# Fitting a nanobody to the helices and strands of an SRF-like protein

How can one binder satisfy exposed backbone, aromatic rings and charges of both signs? The site on this SRF-like protein from Agaricomycotina posed that problem, with helix and strand surfaces that mixed tyrosine and phenylalanine with lysine and glutamate. The binder was a 124-residue nanobody. Every structure and binding effect described here is a computational prediction, not a measurement.

Target sequence: MGRRKIEIQPIQHDRNRSVTFLKRKNGLFKKAYELGVLCSADVAVIVFGHNHKLYEYCSTDINALLTRQREVCRACPVHCRLSLTQLIVQWRS

Starting nanobody: EVQLVESGGGLVRAGGSLRLSCAASLRTSDDDFISMGWFRQDPGKEREFVAAILLFGGGTSYPDSVKGRFTISKDNARNAVYLQMNNLKPEDTAVYYCAVSDSFTPNSRTYDYWGQGTQVTVSS

Predicted starting complex, target first:
Amino acid sequence: MGRRKIEIQPIQHDRNRSVTFLKRKNGLFKKAYELGVLCSADVAVIVFGHNHKLYEYCSTDINALLTRQREVCRACPVHCRLSLTQLIVQWRS
Amino acid sequence: EVQLVESGGGLVRAGGSLRLSCAASLRTSDDDFISMGWFRQDPGKEREFVAAILLFGGGTSYPDSVKGRFTISKDNARNAVYLQMNNLKPEDTAVYYCAVSDSFTPNSRTYDYWGQGTQVTVSS
């Protein structure tokens, strides 16, 4: 019997939370890679950690993929209206 | 802590080839890093992305400026990556840096540790 039940809720212990974050982040990026390769999909994943560190995965150029996302949103604003009305006002370059 | 050592730079005529190597001198494969890459820099300019490779697969990434001429490869047993540079042009002249990341993007801000660099000079 090698499986354990894990309850999905906030982890209170700082050290345990940090270890879990790194394991889950790496697992998430591995799944993103597999999805992209197996299914011929373009995949981007963006994660901000609790320490304000940016973690990114992208199967192609992330800027090109984000441009494609904006083009889809421009063509159908209803699907993206919350993003448009809640604009990230200050994006640093 | 990770130390990265580049080698293989030098002087070459346009049209020639070079092969860069980067070795990690400490074992870090169990730490947070999922990729290794190469950047290059002219004096007074920002670092330019050249190539990256995923350590848990075969995924690679290149900008259009080097695609088809440069090939990144890895040797996981040696904790090393290589950059084969073919059909070199004078504009490829730069200091080349190896780097590691817990991300996979061309964004240099996601790379945590950097080597000291190796000079590549392409004469016409």

Numbering runs sequentially along each chain and follows no antibody scheme. All substitutions were in the nanobody, and each candidate was compared with the template, meaning the best design up to that point.

## 1. L54K and P106S

With L54K and P106S, the candidate scored below the starting template. The binder's L54, in CDR2, had packed against target Y33 and Y57, while P106 in CDR3 only grazed target D61. Lysine may have suited that aromatic patch poorly, but no reliable pose emerged to show it.

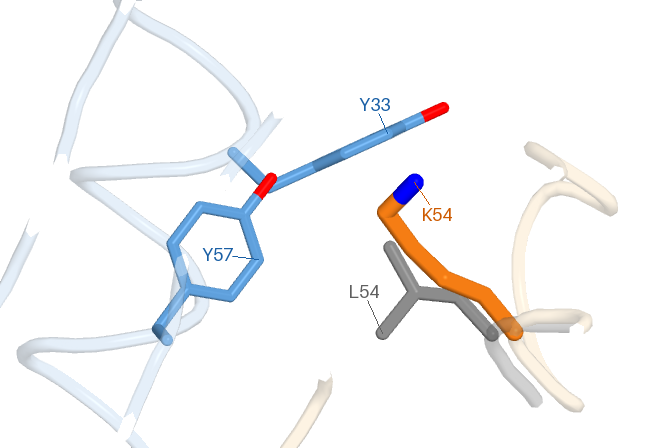
L54K beside target Y33 and Y57, with the old side chain gray, the new one orange and target residues blue. Throughout, dashed lines are the polar contacts of just the one model drawn; the description keeps to bonds found in a majority of the models.

## 2. G59R, F104I and D112P

Combining G59R, F104I and D112P produced a candidate that underperformed heavily in silico. In CDR3, F104 had rested on target Y57 and formed backbone hydrogen bonds with target E56 and C58, and D112 had made a salt bridge with target K53. The binder's G59 had merely brushed target Y33. Proline could not supply aspartate's charge, though the uncertain pose left the cause open.

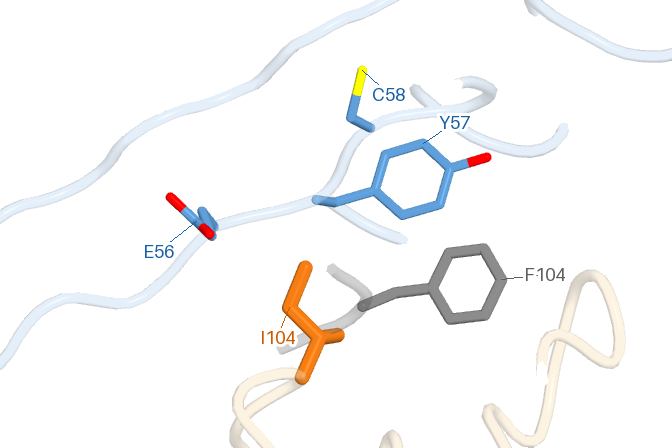
F104I with target E56, Y57 and C58.

## 3. I34N and F104I

I34N together with F104I scored far below the template. Asparagine put a polar amide where CDR1 had packed against target F29, and isoleucine again removed the ring beside target Y57. Lost hydrophobic packing was a plausible explanation, but the complex could not be modelled with confidence.

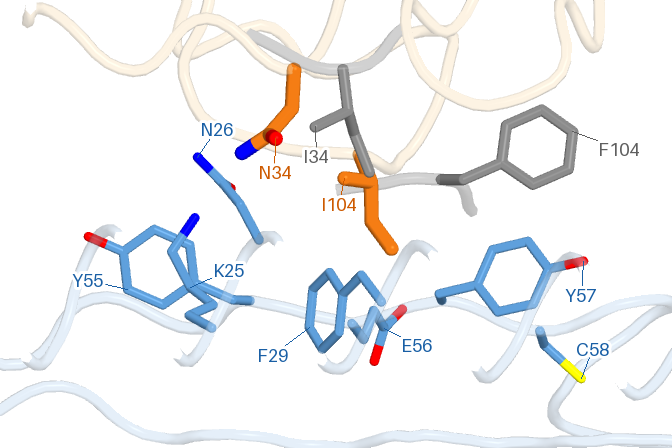
F104I and I34N with target F29, Y57 and neighboring residues.

## 4. D102Y and F104S

The pair D102Y and F104S scored about level with the template, which was retained. The binder's Y102 traded a salt bridge to target K53 for hydrogen bonding and packing there, stayed against target Y55, and bonded to the backbone of target E56. S104 still touched target Y57 and bonded to the strand backbone.

The pose shifted: binder I34 and F56 gained aromatic contacts, while S103 and T105 lost hydrogen bonds to target E56. These gains and losses may have cancelled.

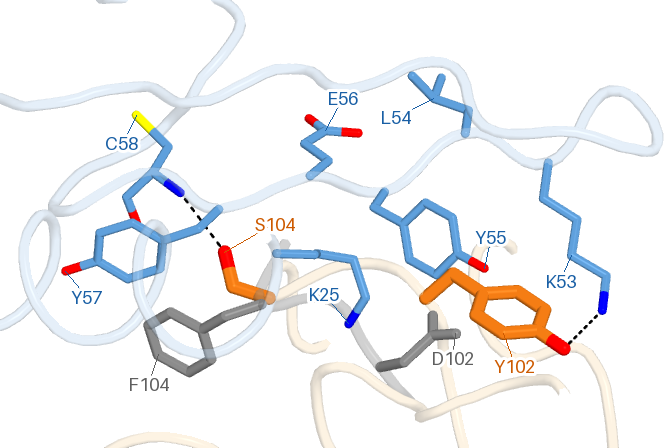
D102Y and F104S along target K53 through C58.

## 5. I34L, F104M and P106A

The candidate bearing I34L, F104M and P106A underperformed in silico. The side chains that had faced target F29 and Y57 stayed hydrophobic, which suggested that shape might matter too. No dependable pose was available to test that idea or to assess the loss of proline.

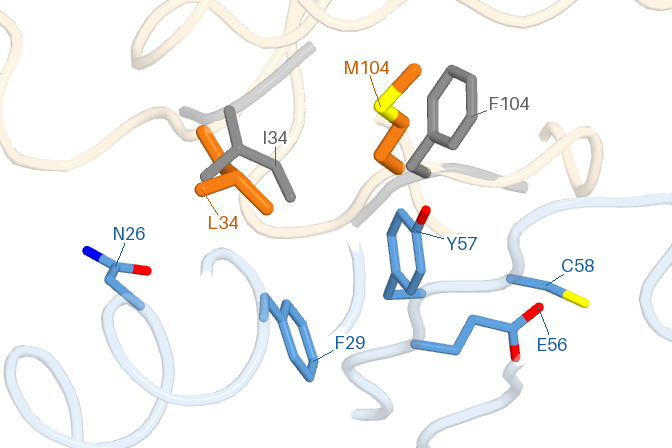
F104M and I34L with target F29, E56, Y57 and C58.

## 6. G57A, N107R and T110L

G57A, N107R and T110L together outperformed the template in silico and were carried forward. All three original residues had made only glancing contact. Now the binder's A57 packed against target Y33, R107 formed a salt bridge with target E56 and a hydrogen bond with target N63, and L110 lay against target L54 and E56. Filling loosely occupied space probably helped, although no substitution could be credited alone.

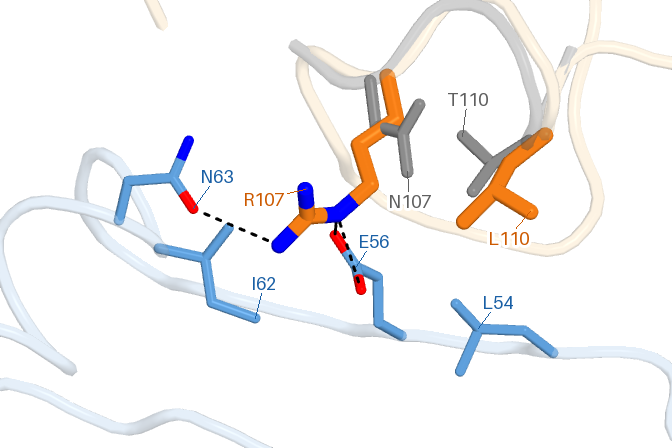
N107R and T110L with target L54, E56, I62 and N63.

## 7. F56Y and T105S

Adding F56Y and T105S gave a candidate that scored above the template and replaced it. The binder's Y56 kept its ring against target K30 and Y33, and its new hydroxyl reached target E34. S105 preserved threonine's hydrogen bond to target E56.

CDR1 also engaged the helix through backbone hydrogen bonds, from D30 and D32 to target K30 and from D31 to target N26. The added bonds plausibly outweighed the packing lost between binder I34 and target F29, and between binder L54 and target Y57.

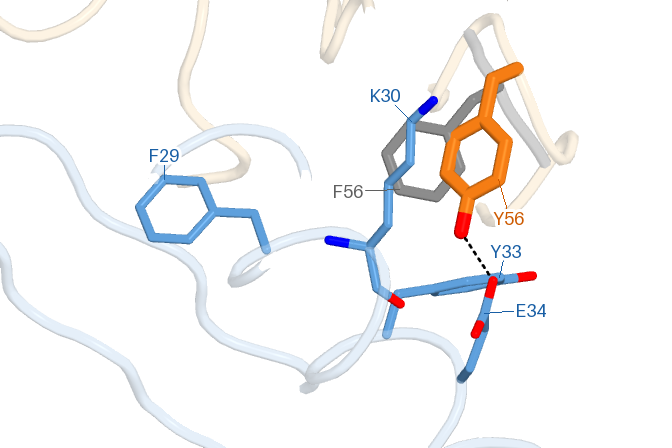
F56Y with target F29, K30, Y33 and E34.

## 8. Y56T, D102T and D112S

With Y56T, D102T and D112S, the design fell far below the template. The binder's short T56 made no stable contact, S112 gave up the salt bridge to target K53, and the CDR1 backbone bonds disappeared. T102 kept its contacts with target K25 and Y55, so the other two substitutions were the likelier causes.

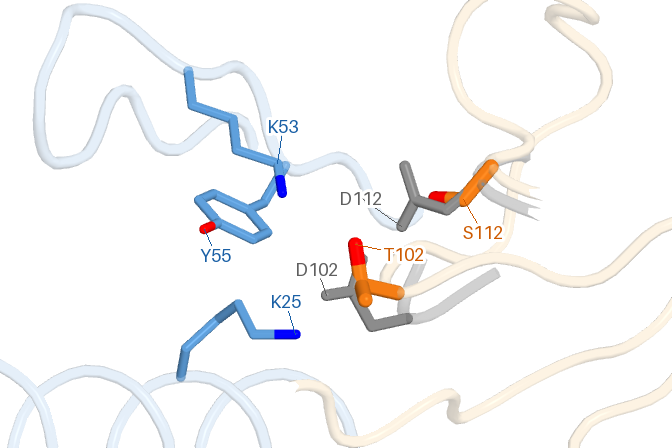
D102T and D112S with target K25, K53 and Y55.

## 9. F104Y and L110T

F104Y paired with L110T underperformed by a wide margin in silico. The binder's Y104 reproduced phenylalanine's contacts, but the smaller, more polar T110 no longer packed against target L54. CDR1 again lost its backbone bonds, although I34 returned to target F29. Either loss could have contributed.

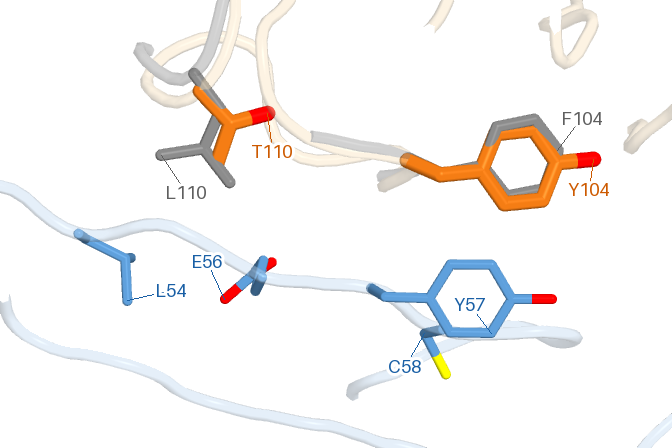
F104Y and L110T with target L54, E56, Y57 and C58.

## 10. D32W and F104Y

The candidate containing D32W and F104Y scored well below the template. The binder's bulky W32 only skimmed target K25 and N26, and the CDR1 bonds to target K30 were lost. Binder F33 also came away from target N26 and F29, while Y104 lost the backbone bond to target C58. Enlarging these side chains seemed to loosen both the helix and strand contacts.

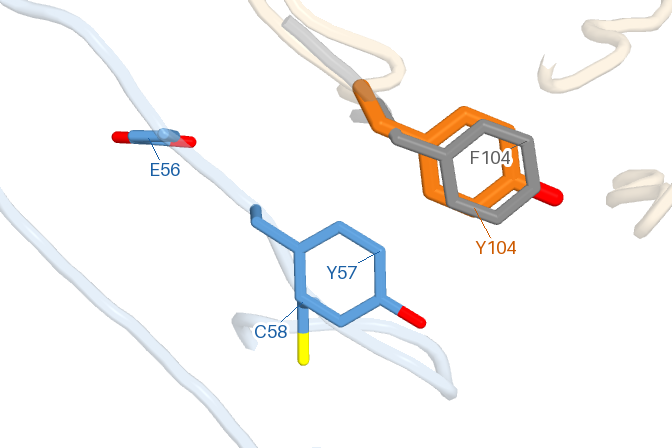
F104Y with target E56, Y57 and C58.

## 11. D30N, D32S, A57V and D102T

Together, D30N, D32S, A57V and D102T underperformed sharply in silico. The binder's V57 and T102 kept their predecessors' contacts. However, N30 and S32 no longer bonded to target K30, and binder F33 lost its packing on the helix. The aspartates had bonded through backbone, so their side chains may have mattered by shaping the loop or attracting the lysine-rich surface.

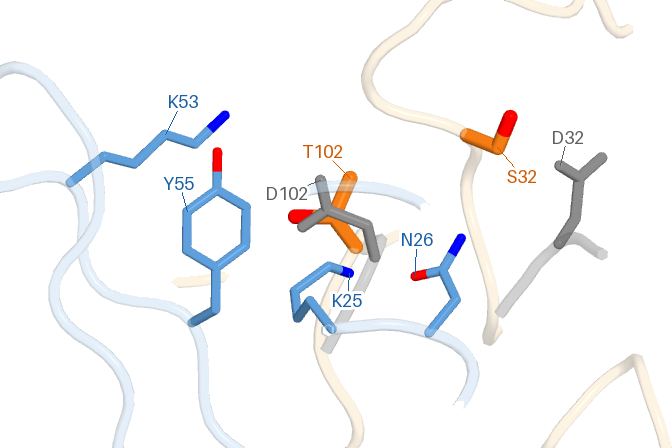
D102T and D32S with target K25, N26, K53 and Y55.

## 12. F104L, S105T and L110Y

F104L, S105T and L110Y left the design far below the template. The binder's L104 still touched target Y57 but lost its backbone bonds, and T105 hardly reached target E56. Y110 retained leucine's packing partners, while binder D31 and D32 lost their helix bonds. Threonine had bonded well at 105 in the starting design, so a displaced loop seemed likelier than a dislike of that residue.

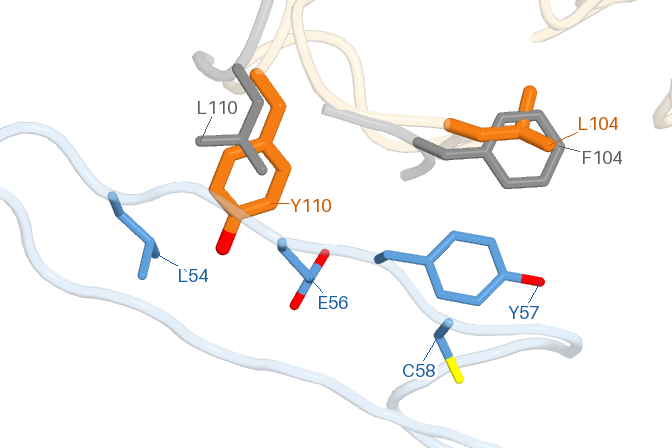
F104L and L110Y with target L54, E56, Y57 and C58.

## 13. D32S and F33W

Introducing D32S and F33W made the candidate underperform markedly in silico. The binder's F33 had nestled among target N26, F29, K30 and Y57, whereas W33 found no lasting contact. Binder positions 30 and 32 also lost their bonds to target K30. Tryptophan may have been too large, though D32S could have unsettled the loop itself.

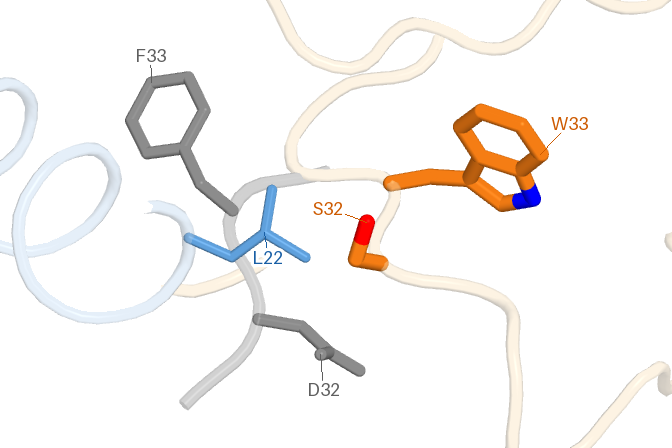
F33W and D32S with target L22, the old binder laid onto the new pose.

## 14. D30I, S103Y and L110K

A candidate with D30I, S103Y and L110K scored far below the template. It removed an acid near target K30, enlarged the serine that had bonded to the backbone of target E56, and put a charge where leucine had packed on target L54. Each was a conceivable liability, but no trustworthy pose distinguished them.

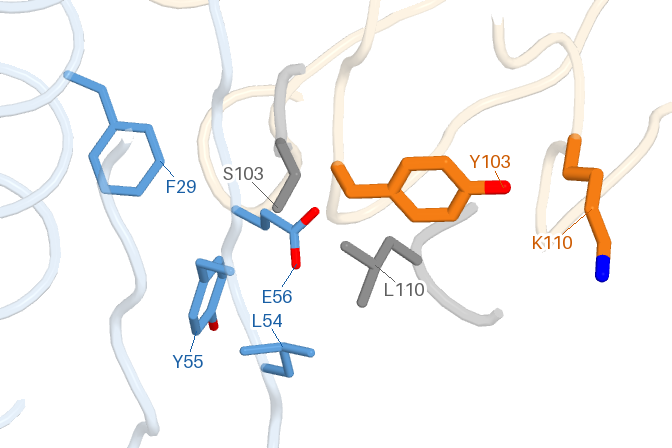
S103Y and L110K with target F29, L54, Y55 and E56.

## 15. F33E, Y56E, R107Y and D112M

The combination of F33E, Y56E, R107Y and D112M underperformed severely in silico. Glutamates replaced the rings that had lain against the helix, one of them near the acidic target E34. The other substitutions removed the charges paired with target E56 and K53. Repulsion and lost packing were reasonable suspects, though the pose was too uncertain to confirm either.

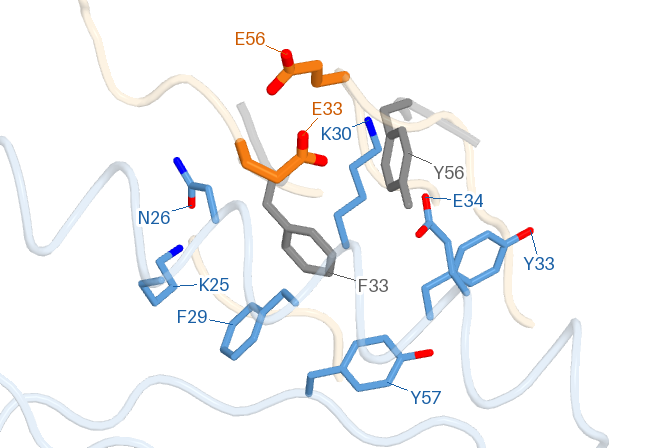
F33E and Y56E with target F29, K30, Y33, E34 and neighboring residues.

## 16. T28I, L54I, P106S and R107S

T28I, L54I, P106S and R107S lifted the candidate above the template, and all were kept. The binder's I28 made no persistent contact, I54 packed on target Y33 as leucine had, and S106 just brushed target D61. S107 gave up arginine's salt bridge to target E56, which was therefore dispensable in this combination. The contacts did not explain the gain.

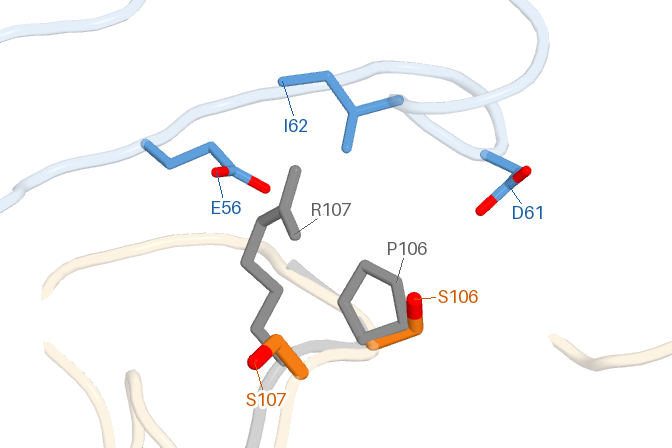
R107S and P106S with target E56, D61 and I62.

## The resulting design and what the predictions favored

Candidate 16 was the best overall. It scored far above the starting nanobody, with moderate confidence in its predicted interface, and carried T28I, L54I, F56Y, G57A, T105S, P106S, N107S and T110L.

Final nanobody: EVQLVESGGGLVRAGGSLRLSCAASLRISDDDFISMGWFRQDPGKEREFVAAIILYAGGTSYPDSVKGRFTISKDNARNAVYLQMNNLKPEDTAVYYCAVSDSFSSSSRLYDYWGQGTQVTVSS

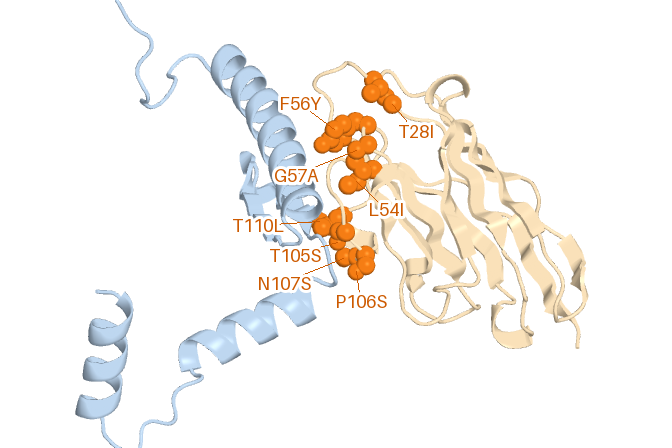
The whole final complex, with the target pale blue, the binder pale orange and side chains that differ from the start as orange spheres.

On the helix, the predictions favored binder F33 against target N26, F29 and K30, with the aspartates at 30 to 32 left in place. Target Y33 was best covered by aliphatic side chains at binder positions 54 and 57, and by a tyrosine at 56 that also bonded to target E34.

Along the strand, they favored CDR3 backbone pairing with target E56 and C58, supported by small hydroxyl side chains at 103 and 105 and phenylalanine at 104. Binder L110 covered target L54, while D102 and D112 paired with target K53. Only the D102Y and F104S candidate replaced that phenylalanine without a predicted penalty, and it did so in a shifted pose.

The changes to avoid were charges at hydrophobic contacts, tryptophan at binder positions 32 or 33, loss of the acid at 112, and anything that loosened the backbone bonds to the helix or strand. Because substitutions always came in groups, these preferences remained inferences from computed combinations.